# Design review: a nanobody against a bacterial tRNA-binding protein

Target, a bacterial tRNA-binding protein: MASIDDFQALDIRAGTITASKDFPEAVKPAYQLWIDFGEALGQKKSSAQLTDLYTKEELIGKQVLAVVNFPDRQIAGFRSEVLVLGLYSENGVVLIQPDKQIYNGSKLG

Starting nanobody, numbered sequentially along the chain: QVQLAESGGGLVQAGGSLRLSCAASGRTSSIFFMGWFRQAPGKERDFVAGINILEGSTYYADSVKGRFTITRDNYKNTLYLQMDSLKPEDTAVYYCKGLYQDESLGRELQVWGQGTLVTVSS

Folding the sequences together gives this model.
Amino acid sequence: MASIDDFQALDIRAGTITASKDFPEAVKPAYQLWIDFGEALGQKKSSAQLTDLYTKEELIGKQVLAVVNFPDRQIAGFRSEVLVLGLYSENGVVLIQPDKQIYNGSKLG
Amino acid sequence: QVQLAESGGGLVQAGGSLRLSCAASGRTSSIFFMGWFRQAPGKERDFVAGINILEGSTYYADSVKGRFTITRDNYKNTLYLQMDSLKPEDTAVYYCKGLYQDESLGRELQVWGQGTLVTVSS
Repeated sequence: MASIDDFQALDIRAGTITASKDFPEAVKPAYQLWIDFGEALGQKKSSAQLTDLYTKEELIGKQVLAVVNFPDRQIAGFRSEVLVLGLYSENGVVLIQPDKQIYNGSKLG
Repeated sequence: QVQLAESGGGLVQAGGSLRLSCAASGRTSSIFFMGWFRQAPGKERDFVAGINILEGSTYYADSVKGRFTITRDNYKNTLYLQMDSLKPEDTAVYYCKGLYQDESLGRELQVWGQGTLVTVSS
């Protein structure tokens, strides 16, 4: 059973995708993403499995939610710093986004 | 609906400058991100520069940082790309992109202009 303390331990923020690249070295199909989380947190990188439903180009400018307080993961030559949140569907991973535009770095609560 | 129209492309010598314009029309108050992309022959369409409308934050591809400047005139609903110190590798068709919230579909959509050609001669 999860507690409110478990929920509060996760630091989840909104950010804007500013760059995306193919990630051919990844075991599962993925993009490399660069995401602006505002001045305090800055730019962070992520490996995200979004290739089924999104093109690289279409992702630029979209806001996403990501966990920013996990340890970094090294995936081949790429350091993934945040975990972008998505929903599993039978057609691929669907992004979770703020319902309205919000400042980068805004905290989920 | 939102429509975008680019202008300002042309032929320029290496080291020169150009200013591209992208006029937005329609339901422009729902636009939350605008940007420039470019496509050289045989290549994918690559991101050049973008602006977040709410914050005014600007973003640049590494290849253009320090040479290109993106700005927006909110009154005219026009996005600009000032391109300085142009190189032959900047030769491409430049496209304006907007992301906007479509209230009737309840989701965000993207819109593109038709493109404007920039040719940089050596």

All structures and binding effects described here came from computation rather than measurement.

## Step 1: L54A

L54A was expected to weaken binding greatly. In the binder's CDR2, L54 had rested against target I102 and Y103, and with alanine the nanobody could not be placed reliably. A methyl group was probably too small to cover this hydrophobic patch. The starting nanobody remained the working design.

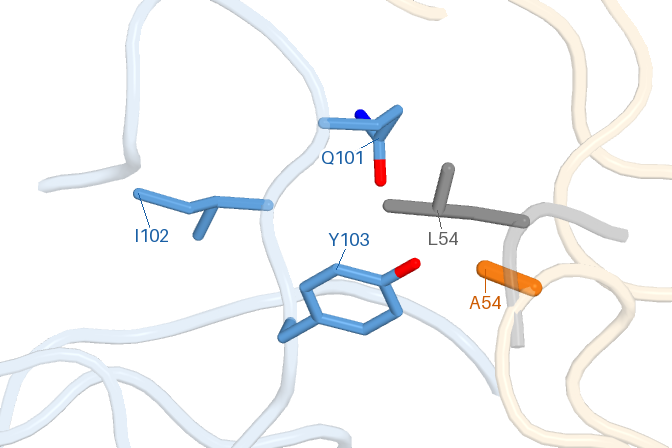
L54A is shown with the old side chain in gray, the new one in orange, and target Q101, I102 and Y103 in blue. Each close-up shows one of several predicted models, with close polar atoms joined by dashes; the discussion ignores those that don't recur across predictions.

## Step 2: L54Y

L54Y was evaluated for its effect on binding, and the prediction was unfavorable. No dependable pose emerged to show whether tyrosine replaced leucine's contacts with target I102 and Y103. Its hydroxyl may have been hard to accommodate on this nonpolar surface. L54 stayed.

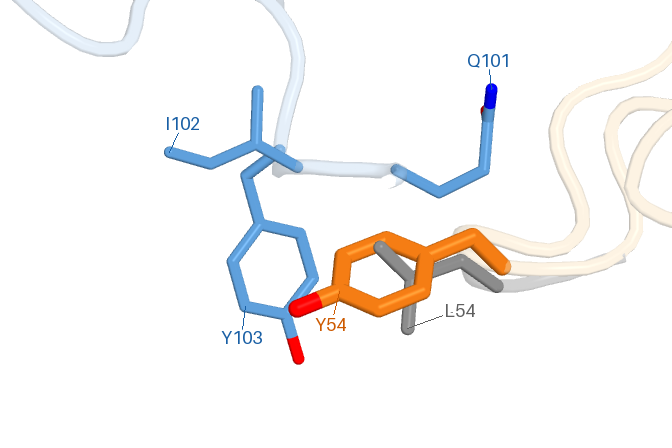
L54Y is shown beside target Q101, I102 and Y103.

## Step 3: E108F

After E108F, the binder showed a large loss in predicted affinity relative to the working design. CDR3 residue E108 had formed a salt bridge with target K62 and a hydrogen bond with target Q97. Phenylalanine could supply neither, which likely explained the loss, although its pose was uncertain. The change was dropped.

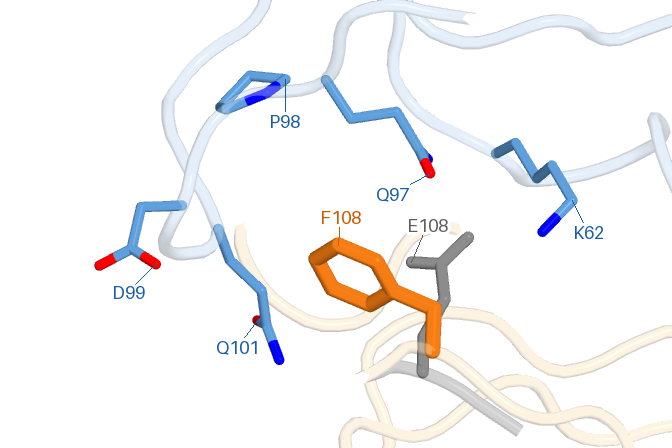
E108F is shown with target K62, Q97, P98, D99 and Q101.

## Step 4: L54F

The binder bearing L54F was predicted to engage the target about as tightly as the working design. Phenylalanine kept leucine's contacts with target I102 and Y103 and added target Q101, while binder E44 came near the like-charged target E57. A ring was therefore tolerated, pointing to the hydroxyl as tyrosine's likely problem. L54 was retained.

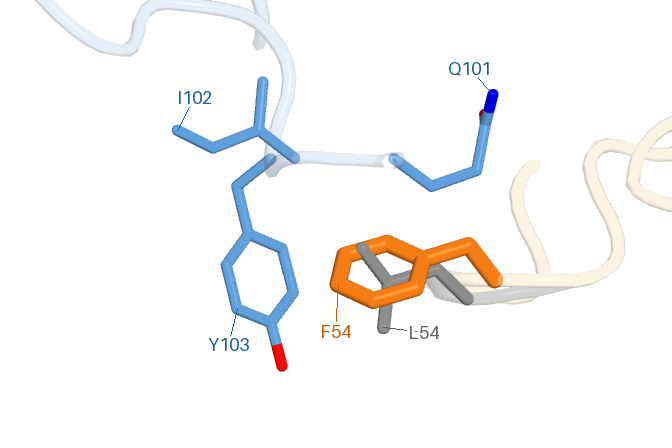
L54F is shown against target Q101, I102 and Y103.

## Step 5: E55W

Modelled binding with E55W worsened sharply. E55, in CDR2, had lain against target Y103 and hydrogen-bonded to both the backbone and side chain of target N104. The tryptophan variant had no trustworthy pose. Those bonds apparently outweighed any repulsion from nearby target D36, and E55 stayed.

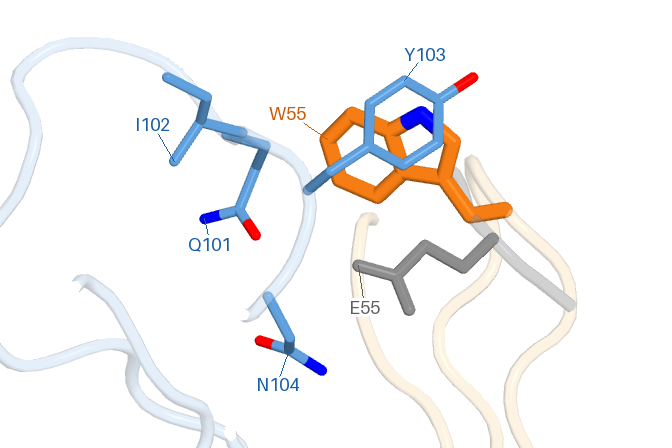
E55W is shown with target Q101, I102, Y103 and N104.

## Step 6: F32H

All told, the F32H variant was predicted to bind far more strongly. Both side chains at this CDR1 position pressed against target Q101, but polar histidine probably suited that amide better. Two hydrogen bonds appeared, from binder N52 to target T16 and from the binder's L54 backbone to target Q101, although binder E44 again approached the acidic target E57. F32H entered the working design.

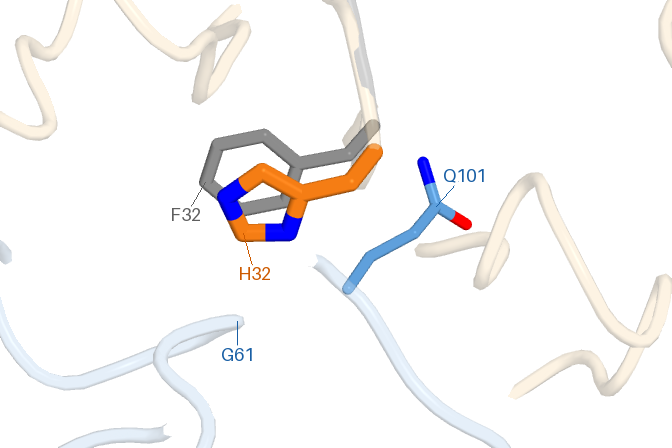
F32H is shown beside target G61 and Q101.

## Step 7: F33K and I53F

Together, F33K and I53F were expected to weaken binding severely. F33 in CDR1 had covered target I60 and G61, whereas I53 in CDR2 had only grazed target Q101. The variant could not be positioned with confidence. A charge on a nonpolar patch or crowding by the new ring could have been responsible, and neither change was kept.

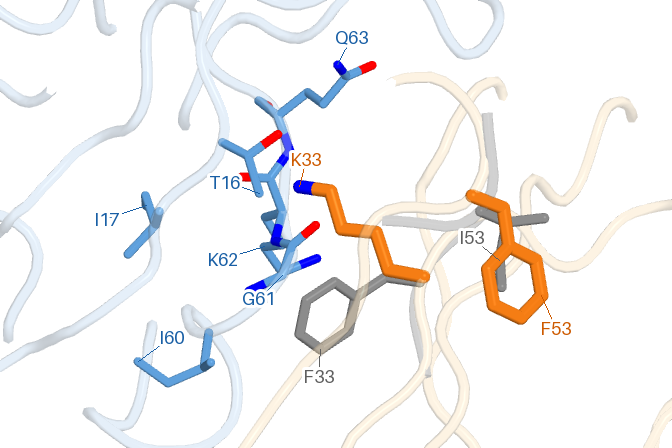
The F33K and I53F variant is laid onto the earlier design's pose, with target T16, I17, I60, G61, K62 and Q63.

## Step 8: S57K

S57K was assessed for binding, and the computed verdict was favorable. Serine at this CDR2 position had scarcely reached target D36, but the longer, positive lysine formed a salt bridge with it. Binder E55 also no longer sat close to that aspartate. The improved charge pairing seemed to outweigh losing binder N52's hydrogen bond to target T16 and binder E55's packing against target N104. S57K was carried forward with F32H.

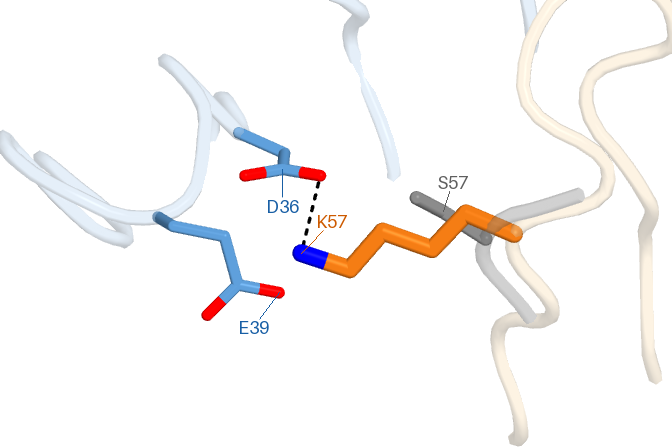
S57K is shown with target D36 and E39.

## Step 9: E55K and Y59W

After E55K and Y59W, predicted affinity fell far below that of the working design. Both original CDR2 residues had hydrogen-bonded to target N104, and Y59 had also lain across target T18 and D36, bonding to the latter. Either charge reversal or the larger ring might have broken this network, but no reliable pose was available to distinguish them. Both were discarded.

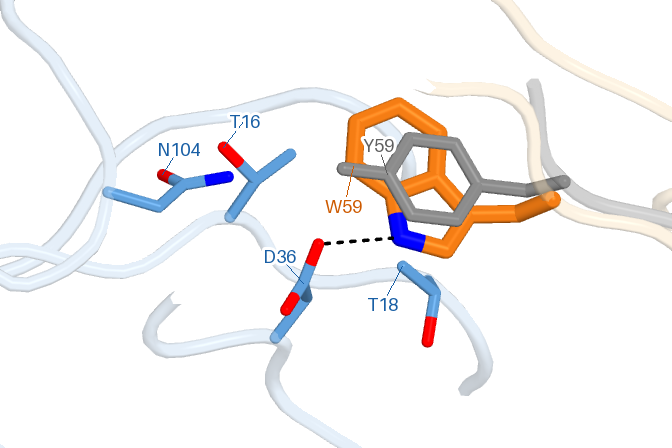
Y59W is shown among target T16, T18, D36 and N104.

## Step 10: Y59F

The binder bearing Y59F was modelled to hold the target about as tightly as the working design. Removing the hydroxyl cost the hydrogen bonds to target D36 and N104, and binder E55 was again close to target D36. The ring kept touching target T18 and reached target I60, which may have compensated. Y59 remained.

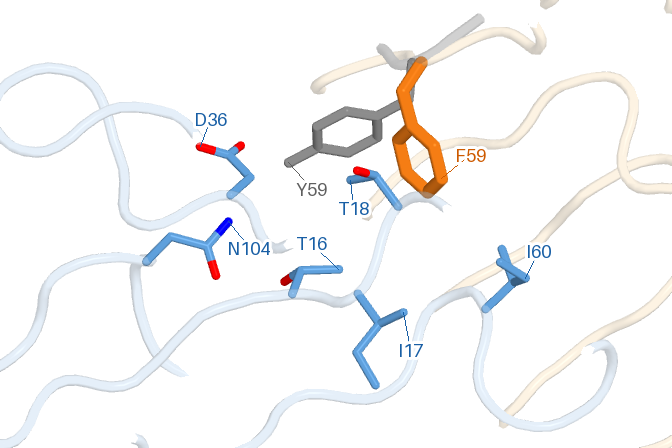
Y59F is shown with target T16, I17, T18, D36, I60 and N104.

## Step 11: H32T

Predicted binding with H32T held roughly steady. Threonine sat against target Q101 as histidine had, suggesting that this position needed no ring and that histidine's advantage over phenylalanine lay in polarity or smaller size. H32 was kept.

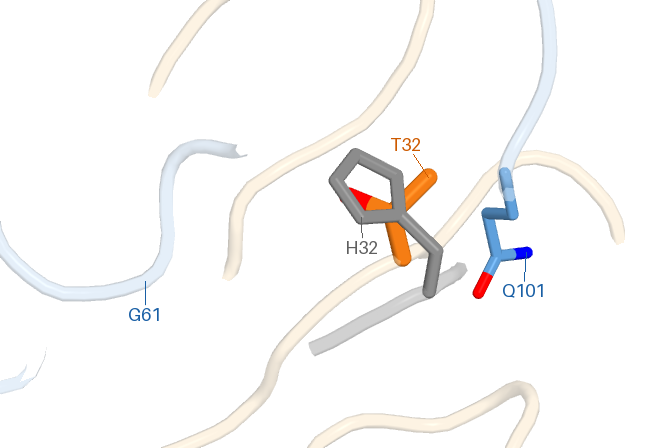
H32T is shown beside target G61 and Q101.

## Step 12: N52D

Overall, the N52D variant was computed to bind far more weakly. N52 in CDR2 had only brushed target T16, Q63, Q101 and N104. Aspartate gained a hydrogen bond to target Q101, but binder E55 lost one to target N104. That exchange hardly explained so large a drop; placing another negative charge near binder E55 may have contributed. N52D was set aside.

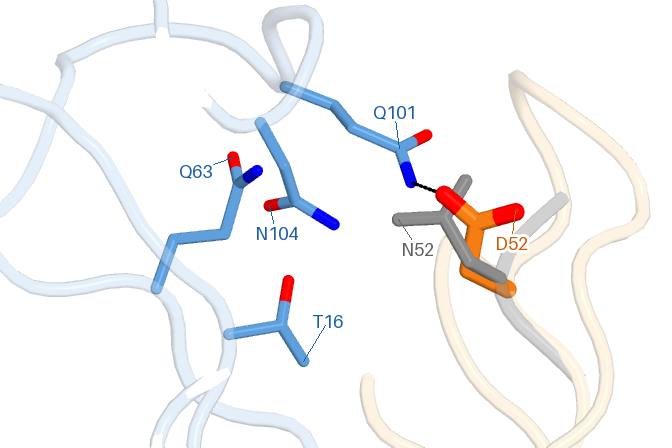
N52D is shown among target T16, Q63, Q101 and N104.

## Step 13: L99T

L99T was expected to weaken binding substantially. L99 in CDR3 had leaned on target G61 and K62, whereas threonine, probably too short, made no consistent contact. Binder E55 also lost a hydrogen bond to target N104. New packing of binder F33 against target T16 and a hydrogen bond from binder Q110 to the target's E58 backbone apparently did not compensate. The working design was unchanged.

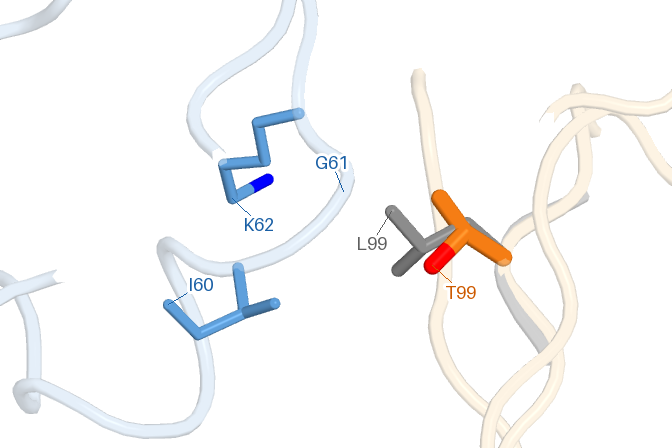
L99T is shown with target I60, G61 and K62.

## Step 14: N52Q and L99Q

N52Q and L99Q were evaluated together, and the binding prediction was favorable. Binder Q52, like asparagine, touched the target only lightly. Binder Q99 gave up leucine's contact with target K62 but stayed against target G61 and hydrogen-bonded to its backbone, plausibly because it had the reach that threonine lacked.

Elsewhere, binder H32 and Q110 gained hydrogen bonds to target Q101 and the target's E58 backbone, respectively, replacing those from the binder's L54 backbone and K97. Neither change could be credited alone, and both joined the working design.

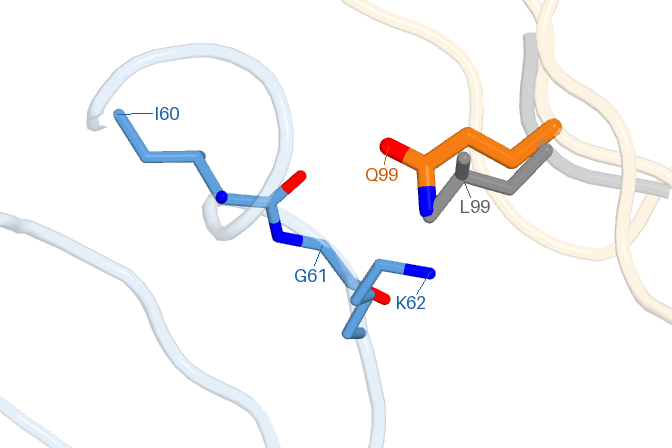
L99Q is shown with target I60, G61 and K62.

## Step 15: Y59F

After Y59F, now made alongside Q52 and Q99, the binder showed a loss in predicted affinity. The ring still covered target T18 and D36, but the hydrogen bonds to target D36 and N104 disappeared. Unlike in step 10, it gained no contact with target I60, which might explain the difference. New bonds from binder Q52 to target T16 and N104 seemed insufficient, and Y59 stayed.

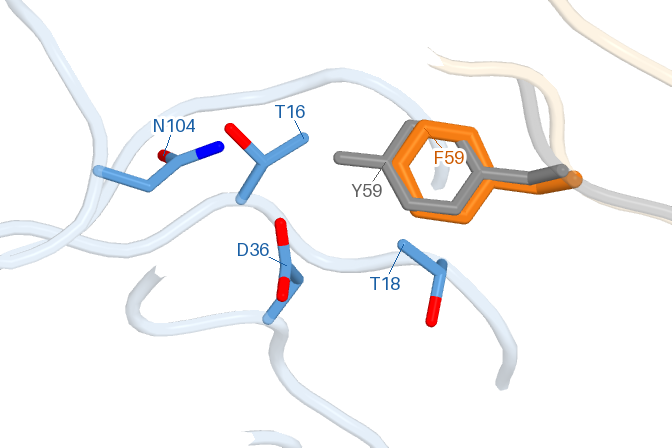
Y59F is shown among target T16, T18, D36 and N104.

## Step 16: H32Q

The binder bearing H32Q was predicted to engage the target about as tightly as the working design. Glutamine still rested against target Q101, and backbone hydrogen bonds from binder Q32 and L54 to that residue replaced histidine's bond. This again suggested that several polar side chains could serve here. H32 was retained.

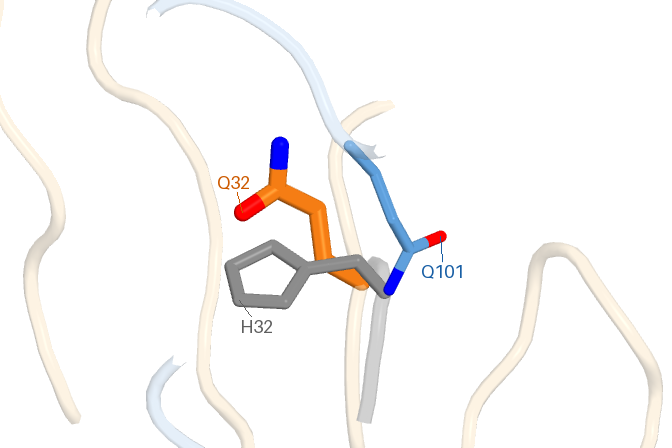
H32Q is shown beside target Q101.

## The resulting design

The best design carried F32H, N52Q, S57K and L99Q. It was predicted to bind far better than the starting nanobody, and its interface was modelled with confidence.

Final sequence: QVQLAESGGGLVQAGGSLRLSCAASGRTSSIHFMGWFRQAPGKERDFVAGIQILEGKTYYADSVKGRFTITRDNYKNTLYLQMDSLKPEDTAVYYCKGQYQDESLGRELQVWGQGTLVTVSS

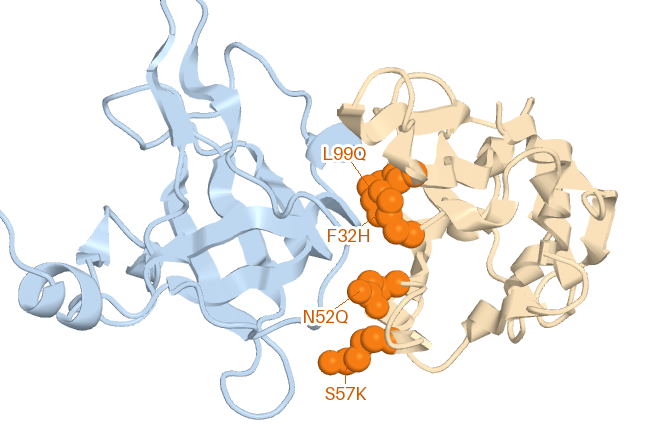
The whole final complex is shown with the target in pale blue, the binder in pale orange and the side chains that differ from the start as orange spheres.

## What this target wants from a binder

Along the target's Q101 to N104 loop, the predictions favored a polar residue at binder position 32, with histidine, threonine and glutamine comparable. They also favored leucine or phenylalanine at 54 and a hydrogen-bonding glutamate at 55. Around target D36, they favored lysine at binder position 57 and tyrosine at 59, whose hydroxyl was dispensable in only one of two backgrounds.

Near target G61 and K62, the preferred binder residues were F33, an acidic E108 and a side chain at 99 long enough to reach the target, with glutamine supported only in combination with Q52. Binder F37, F47, K97 and W112 covered the target's E57 and I60 patch, and binder E44 paired with target K56, but none of these was varied.

The predictions argued against alanine or tyrosine at binder position 54, aspartate at 52, threonine at 99, and aromatic replacements for E55 or E108. F33K with I53F and E55K with Y59W were disfavored as pairs, with their individual effects unresolved.